A tyrosine sits beside a proline on a surface loop of a carbonic anhydrase from Actinomycetota, near helices rich in arginine. This patch is the target of an 87-residue minibinder, which faces it with its second and third helices. Every structure and outcome here is computed rather than measured, with each effect judged from a predicted interface.

Target sequence: MSVTEQYLANNRAYASRFTGPLPMEPSKHVAVVTCMDARLNIYAALGLKEGEASVIRNAGGVITDDVIRSLAVSQQLLGTNEIILIHHTDCRMLTYPGFRLKRPILSEQGLRPLWPEESFHDVEVDVRRSISRVKSSPYLPHRESVRGFVLNVATGQLEEVTQHIAGEP

Starting binder: MQEFFEQVEELLDAIEKLAKDLDNPNFDKIMGDFGRYAGDVAFEFDEKAYKEGASEEIVAEFKKMMAEAAKRMTEVVAMRKEFLANQ

The two are predicted to dock like this:
């Protein structure tokens, strides 16, 4: 049984109470990049209301070329100027040092995809790499407020991660 | 630490080469690769400087070079935008 019919019913209830269109530009002028992990309810975790933020999610919350494209759209076309990067504990993209993903993504015939795996071996280290990638992009006009965090999936608590030279480890 | 300075010099050379090829059909991908490379070099420098203890002078010099690379990338992107608008 597909859950889609249940979601359409839920949508009818949502639409019946819908209070009208929101502005296209996020009202808090912030973009959030995080993992697609189902355990992350990012709106609740940050107290976000509809229309407040650009929210971008992928496997791992990693800074890929497409994330940079999305952030550039968010900043240049939608008026955001602050970036929040969130990784989390127990992430599926976390790999053992020196190893690829334990179960790589392959075609049915065993072919390896051409796109980068983008796994990482340490959550905090990859948050720092992510901050550097965002701060170094030529397509992001607003790089002054880029902050990274790890969300603990067991407690829901965010812990900030900073770059070593500008702060603590 | 010399290896990071060499990497930034290579990046600066690559940026200037792309600046002379504004019509390159892969311009956006190449410039995105420069940004990613710059971010990875800055990250690796930061991690190593912290672990091994780099002088304030070495850190300041590296950051100055990275700032020049970032500024130059921004300028070249603007040059490409103007080039496209004039076609």
């Amino acid at each position: 049984m597909s859950v889609t019919e249940q979601y359409l019913a839920n949508n009818r209830a949502y639409a019946s109470r819908f209070t009208g269109p929101l502005p296209m530009e996020p009202s808090k002028h912030v973009a959030v990049v995080t993992c697609m992990d189902a355990r992350l309810n990012i709106y609740a975790a940050l107290g976000l209301k509809e229309g407040e933020a650009s929210v971008i999610r992928n496997a791992g919350g990693v800074i890929t070329d497409d994330v940079i494209r999305s952030l550039a759209v968010s900043q240049q076309l939608l008026g955001t100027n602050e970036i929040i990067l969130i990784h989390h504990t127990d992430c599926r993209m976390l790999t053992y040092p020196g190893f690829r993903l334990k179960r790589p993504i392959l075609s049915e015939q065993g072919l390896r995809p051409l796109w980068p795996e983008e796994s990482f071996h340490d959550v905090e280290v990859d948050v720092r790499r992510s901050i550097s990638r965002v701060k170094s992009s030529p397509y992001l006009p607003h790089r002054e407020s880029v902050r990274g965090f790890v969300l603990n999936v067991a407690t829901g608590q965010l812990e900030e991660v900073t770059q070593h030279i500008a702060g603590e480890p | 630490m010399q290896e990071f300075f060499e990497q930034v010099e290579e990046l600066l050379d690559a940026i200037e080469k792309l600046a002379k090829d504004l019509d390159n059909p892969n311009f956006d991908k190449i410039m995105g690769d420069f940004g990613r490379y710059a971010g990875d070099v800055a990250f690796e420098f930061d991690e190593k400087a912290y672990k091994e203890g780099a002088s304030e002078e070495i850190v300041a010099e590296f950051k100055k070079m990275m700032a020049e690379a970032a500024k130059r990338m921004t300028e070249v992107v603007a040059m490409r935008k103007e080039f496209l608008a004039n076609q």

Each mutant makes one edit to the best design so far and is compared with it.

Is the binder expected to be worse after E47H?

Prediction: No, it should bind about the same. The binder's Glu47, on helix 2, forms a salt bridge with the target's Arg128 and a hydrogen bond with its His164. Histidine gives up both and only grazes target Val125. New contacts elsewhere, with target Ser132 and Ala166, may compensate. Glutamate stays.

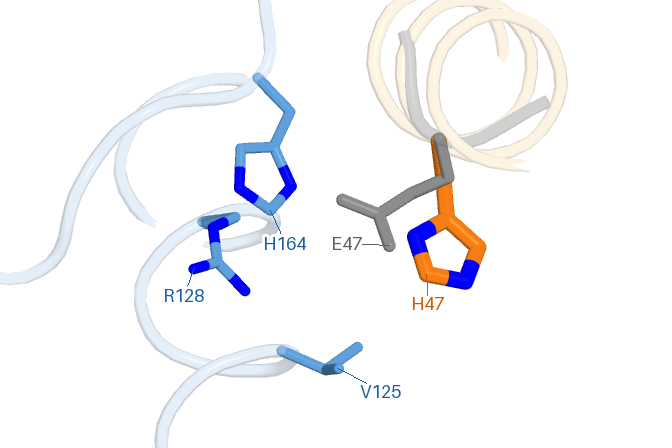
E47H near target Val125, Arg128 and His164, with the old side chain gray, the new one orange and target residues blue. Only one of the repeated predictions is pictured each time, with dashes for its possible hydrogen bonds; the text follows the consensus of the predictions, so the two can differ.

Is M31T predicted to strengthen or weaken binding?

Prediction: Weaken it. Met31, on binder helix 2, lies against the target's Pro138 and Tyr139. The mutant cannot be placed reliably, but short, polar threonine probably cannot cover those rings as flexible methionine does. The edit is dropped.

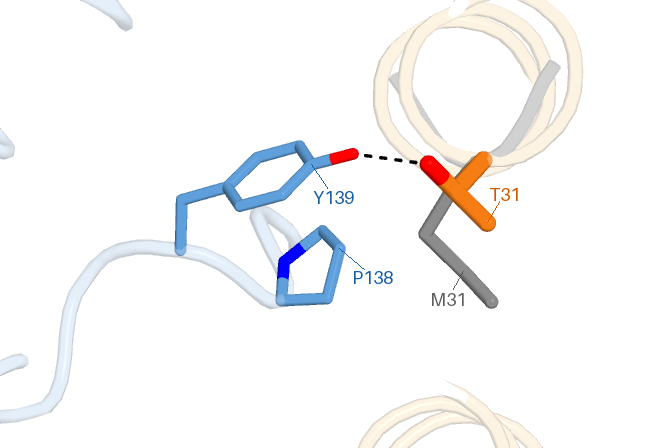
M31T with target Pro138 and Tyr139.

Gain, loss or no change from Y50H?

Prediction: No real change. The binder's Tyr50, on helix 2, rests on target His164. A histidine ring might do similar work, though the mutant's pose is too uncertain to tell. Tyrosine remains.

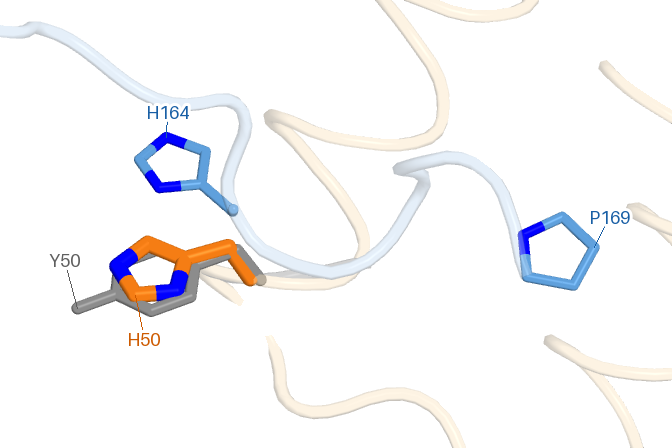
Y50H with target His164 and Pro169.

Should F43Q be carried forward?

Prediction: No, it is expected to undermine binding. Phe43, on binder helix 2, nestles against the target's Val125, Arg128 and Arg129. Arginine has a hydrocarbon stem and a flat tip, both good partners for an aromatic ring. Glutamine likely fits them less well, although there is no dependable pose to show it.

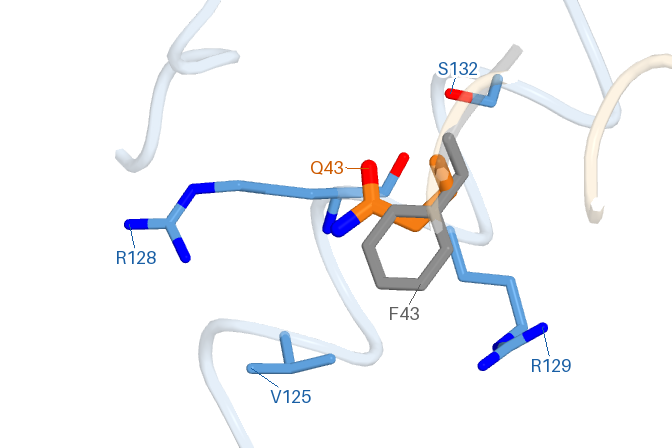
F43Q with target Val125, Arg128, Arg129 and Ser132.

Weaker or stronger: the binder with G39H?

Prediction: Weaker, so glycine stays. Gly39, on binder helix 2, skims the target's Ser132, Arg133 and Ser136. The mutant's placement is unresolved, but a plausible reading is that the chains pass too closely here to admit a ring.

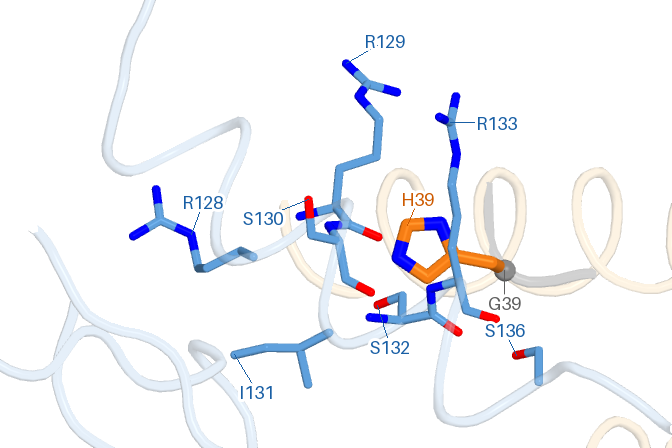
G39H laid onto the earlier design's pose, with target Arg128 through Arg133 and Ser136.

Does T74V make for a worse binder in the model?

Prediction: No, it binds about the same. The binder's Thr74, on helix 3, has no lasting contact with the target, while the similarly shaped but nonpolar valine leans on target Pro138. The added contact brings no clear benefit, and the edit is left out.

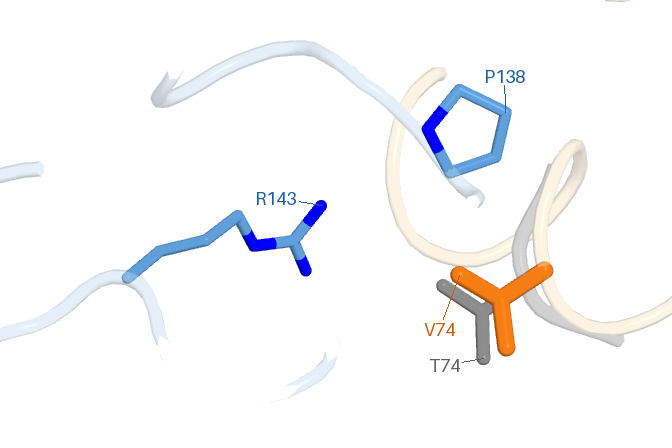
T74V with target Pro138 and Arg143.

Does G32F strengthen or weaken predicted binding?

Prediction: It strengthens it greatly. Gly32, on binder helix 2, hardly reaches target Tyr139, whereas phenylalanine settles against the target's Ile68, Arg69 and Tyr139. The ring appears to fill a vacant space between a target helix and the loop.

Elsewhere, the binder's Asp28 trades a backbone hydrogen bond to target Tyr139 for a side-chain one, and the backbone of binder Gly39 bonds to target Ser132. This mutant becomes the best design so far.

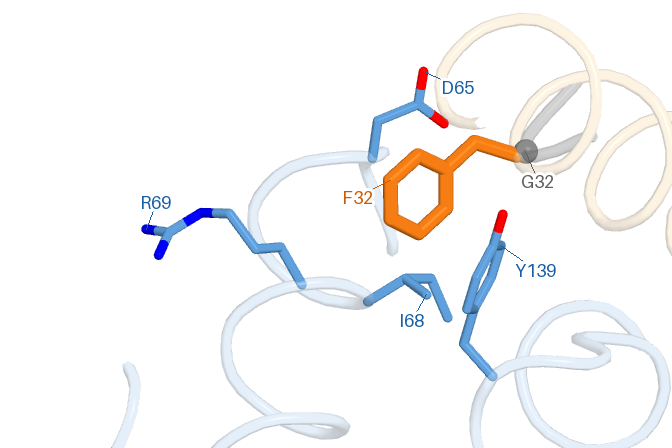
G32F with target Asp65, Ile68, Arg69 and Tyr139.

Gain, loss or no change from E47W?

Prediction: A large loss, and the edit is discarded. Tryptophan cannot make the salt bridge from binder Glu47 to target Arg128, and no trustworthy pose emerges. Histidine gave up that bridge harmlessly in the starting design, so tryptophan's bulk is a likelier cause than the missing charge alone.

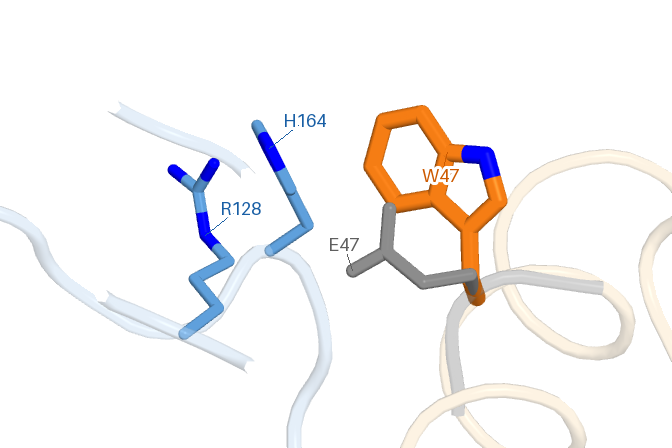
E47W with target Arg128 and His164.

Does A67E belong in the next design?

Prediction: No, it seems to reduce modelled binding. Neither alanine nor glutamate at this position on binder helix 3 holds a contact with the target, so the contacts leave the loss unexplained.

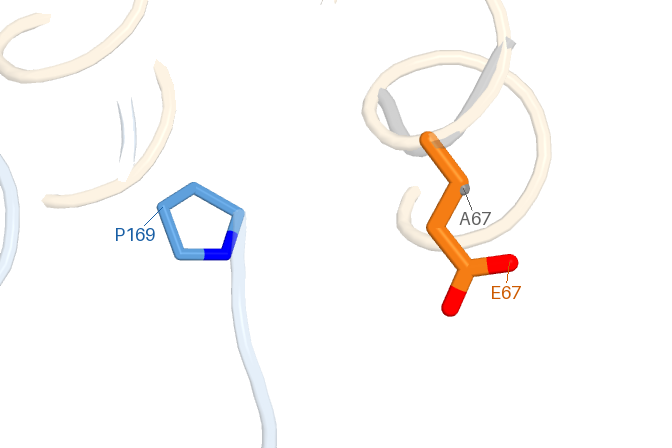
A67E with target Pro169.

Weaker or stronger with M73L?

Prediction: Much weaker. Met73, on binder helix 3, presses against target Pro138, and so does leucine, but binder Asp28 loses its hydrogen bond to target Tyr139. Leucine is branched where methionine is slender, and it may shift how the binder sits on the loop. Methionine is kept.

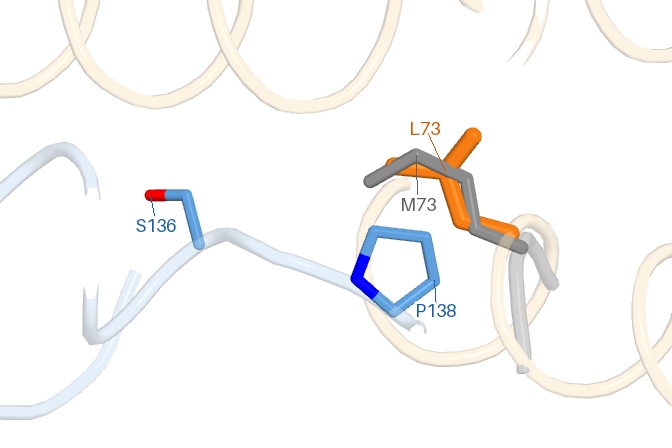
M73L with target Ser136 and Pro138.

Is the F27W mutant expected to bind worse than the best design so far?

Prediction: Yes, it should bind worse. Phe27, on binder helix 2, brushes target Tyr139. Tryptophan loses that touch, and the bond from binder Asp28 to the same tyrosine disappears again. The larger ring may unsettle this end of the interface, and phenylalanine stays.

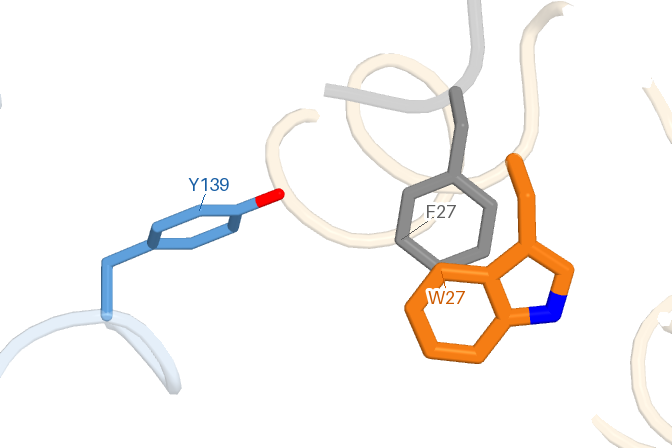
F27W with target Tyr139.

Is M66H predicted to strengthen or weaken binding?

Prediction: Strengthen it, and the edit joins G32F. Met66, on binder helix 3, makes no consistent contact with the target, while histidine just reaches target Ser136. A polar ring may be a better neighbor for the serine's hydroxyl, though so light a contact is only a partial explanation.

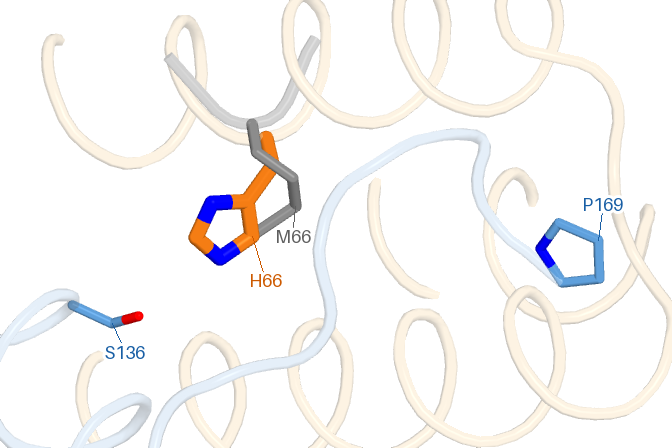
M66H with target Ser136 and Pro169.

Gain, loss or no change from A70V?

Prediction: A gain. The binder's Ala70, one turn along helix 3 from its His66, does not reliably reach the target. Valine sits against target Ser136, and His66 now forms a hydrogen bond with that serine. The modest extra bulk seems to close a gap and steady the polar contact next door. The best design so far is now G32F/M66H/A70V.

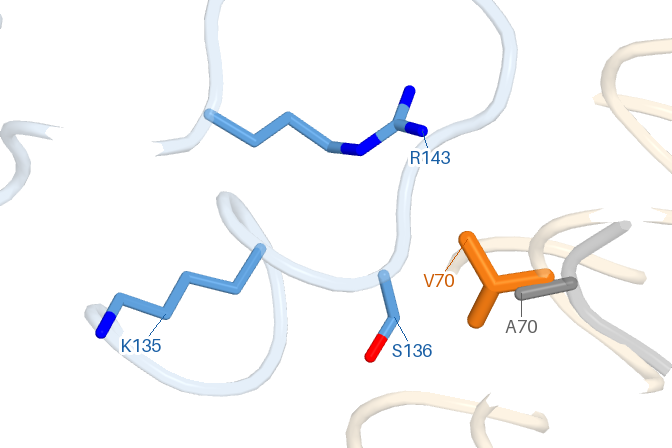
A70V with target Lys135, Ser136 and Arg143.

Should K63Q be carried forward?

Prediction: It is optional, as computed binding seems unaffected. Lys63, on binder helix 3, lies along target Glu168, while glutamine only glances off target Ile165. Binder Asp46 picks up hydrogen bonds to the backbone of target His164 and Ile165, perhaps evening the trade. Lysine is retained.

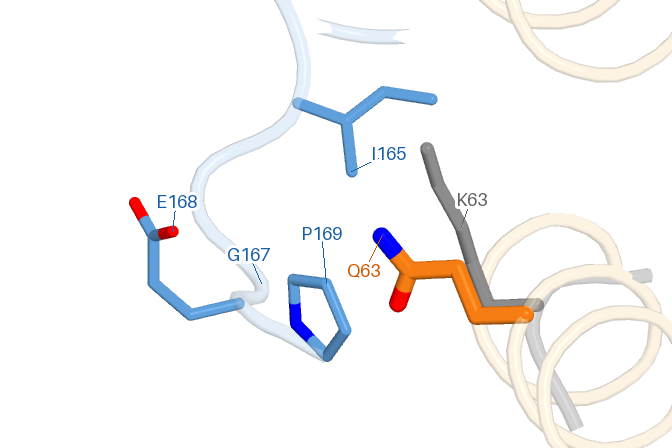
K63Q with target Ile165, Gly167, Glu168 and Pro169.

Weaker or stronger: the binder with M73F?

Prediction: Much weaker, so the edit is set aside. Phenylalanine meets target Pro138 just as the binder's Met73 does, and the contacts alone do not account for the drop. Since leucine also fares badly, the position probably depends on methionine's flexible, unbranched shape.

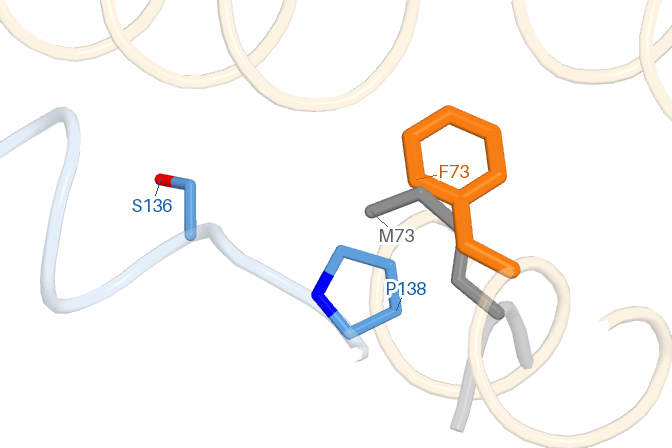
M73F with target Ser136 and Pro138.

Is modelled binding worse after F32H?

Prediction: No, it is about the same. The binder's Phe32 now touches the target's Asp65, Ile68, Arg69 and Tyr139. Histidine keeps all but Arg69, and binder Asp46 gains bonds to the backbone of target His164 and Ile165. A flat ring in this space may matter more than strong hydrophobicity. Phenylalanine stays.

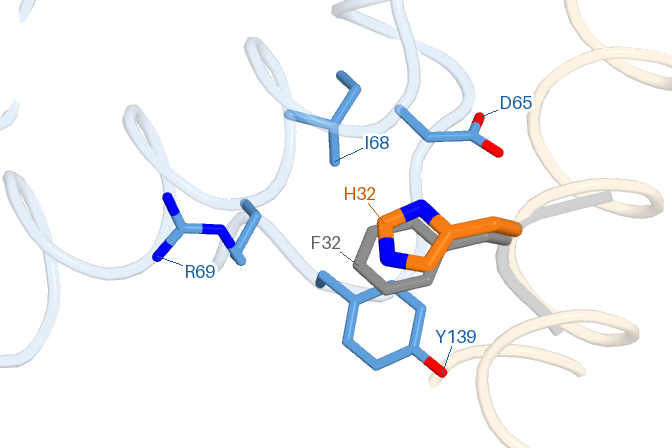
F32H with target Asp65, Ile68, Arg69 and Tyr139.

Is D33T predicted to strengthen or weaken binding?

Prediction: Neither. Asp33, on binder helix 2, sits close to another negative charge, the target's Asp65. Threonine removes that pairing and makes no stable contact of its own. Any repulsion is presumably mild, perhaps screened by water, and the edit is not adopted.

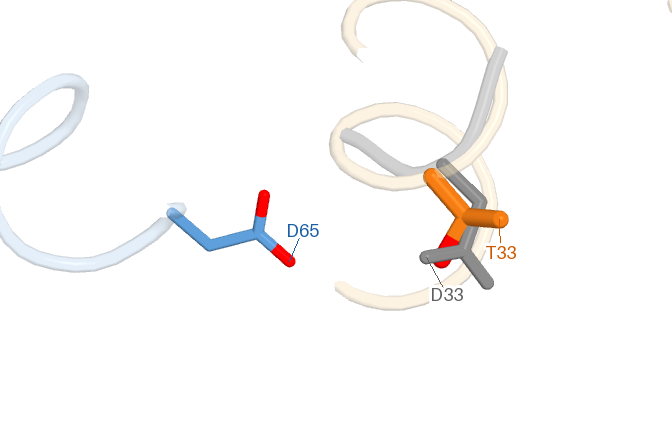
D33T with target Asp65.

Gain, loss or no change from E44D?

Prediction: Essentially no change. Glu44, on binder helix 2, forms a salt bridge with target Arg129, which the shorter aspartate scarcely reaches. That bridge looks dispensable, possibly because binder Asp40 also pairs with this arginine. Glutamate remains.

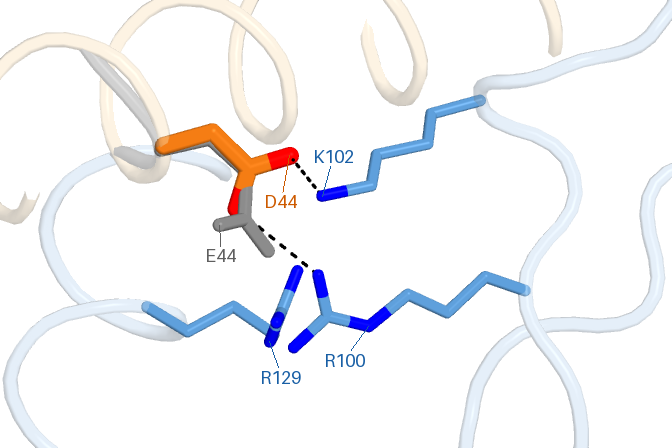
E44D with target Arg100, Lys102 and Arg129, the old binder laid onto the new pose.

The best design overall is G32F/M66H/A70V, with a confidently modelled interface and far better predicted binding than the start.

Final binder: MQEFFEQVEELLDAIEKLAKDLDNPNFDKIMFDFGRYAGDVAFEFDEKAYKEGASEEIVAEFKKMHAEAVKRMTEVVAMRKEFLANQ

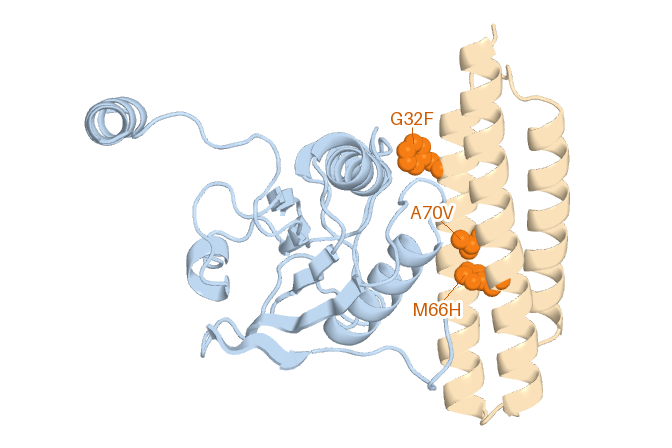
The final complex, with the target pale blue, the binder pale orange and side chains that differ from the start as orange spheres.

So what does this target want? The predictions favor close coverage of its Pro138 and Tyr139. That means methionines at binder positions 31 and 73, and a ring at 32, phenylalanine or histidine, reaching from target Tyr139 to target Ile68. The hydrogen bond from binder Asp28 to the tyrosine may help too, though no edit tests it directly.

Along the target's arginine-rich helix, the predictions favor binder Phe43 against the arginines, tiny Gly39 where the chains pass closely, and a hydrogen-bonding His66 with a compact Val70 around target Ser136. Binder positions 33, 44, 50, 63 and 74 each tolerate the substitution tried, and the salt bridges from 44 and 47 each appear expendable.

The binder edits to avoid, on these predictions, are tryptophan at 27 or 47, histidine at 39, glutamate at 67, smaller polar residues at 31 or 43, and leucine or phenylalanine in place of methionine at 73.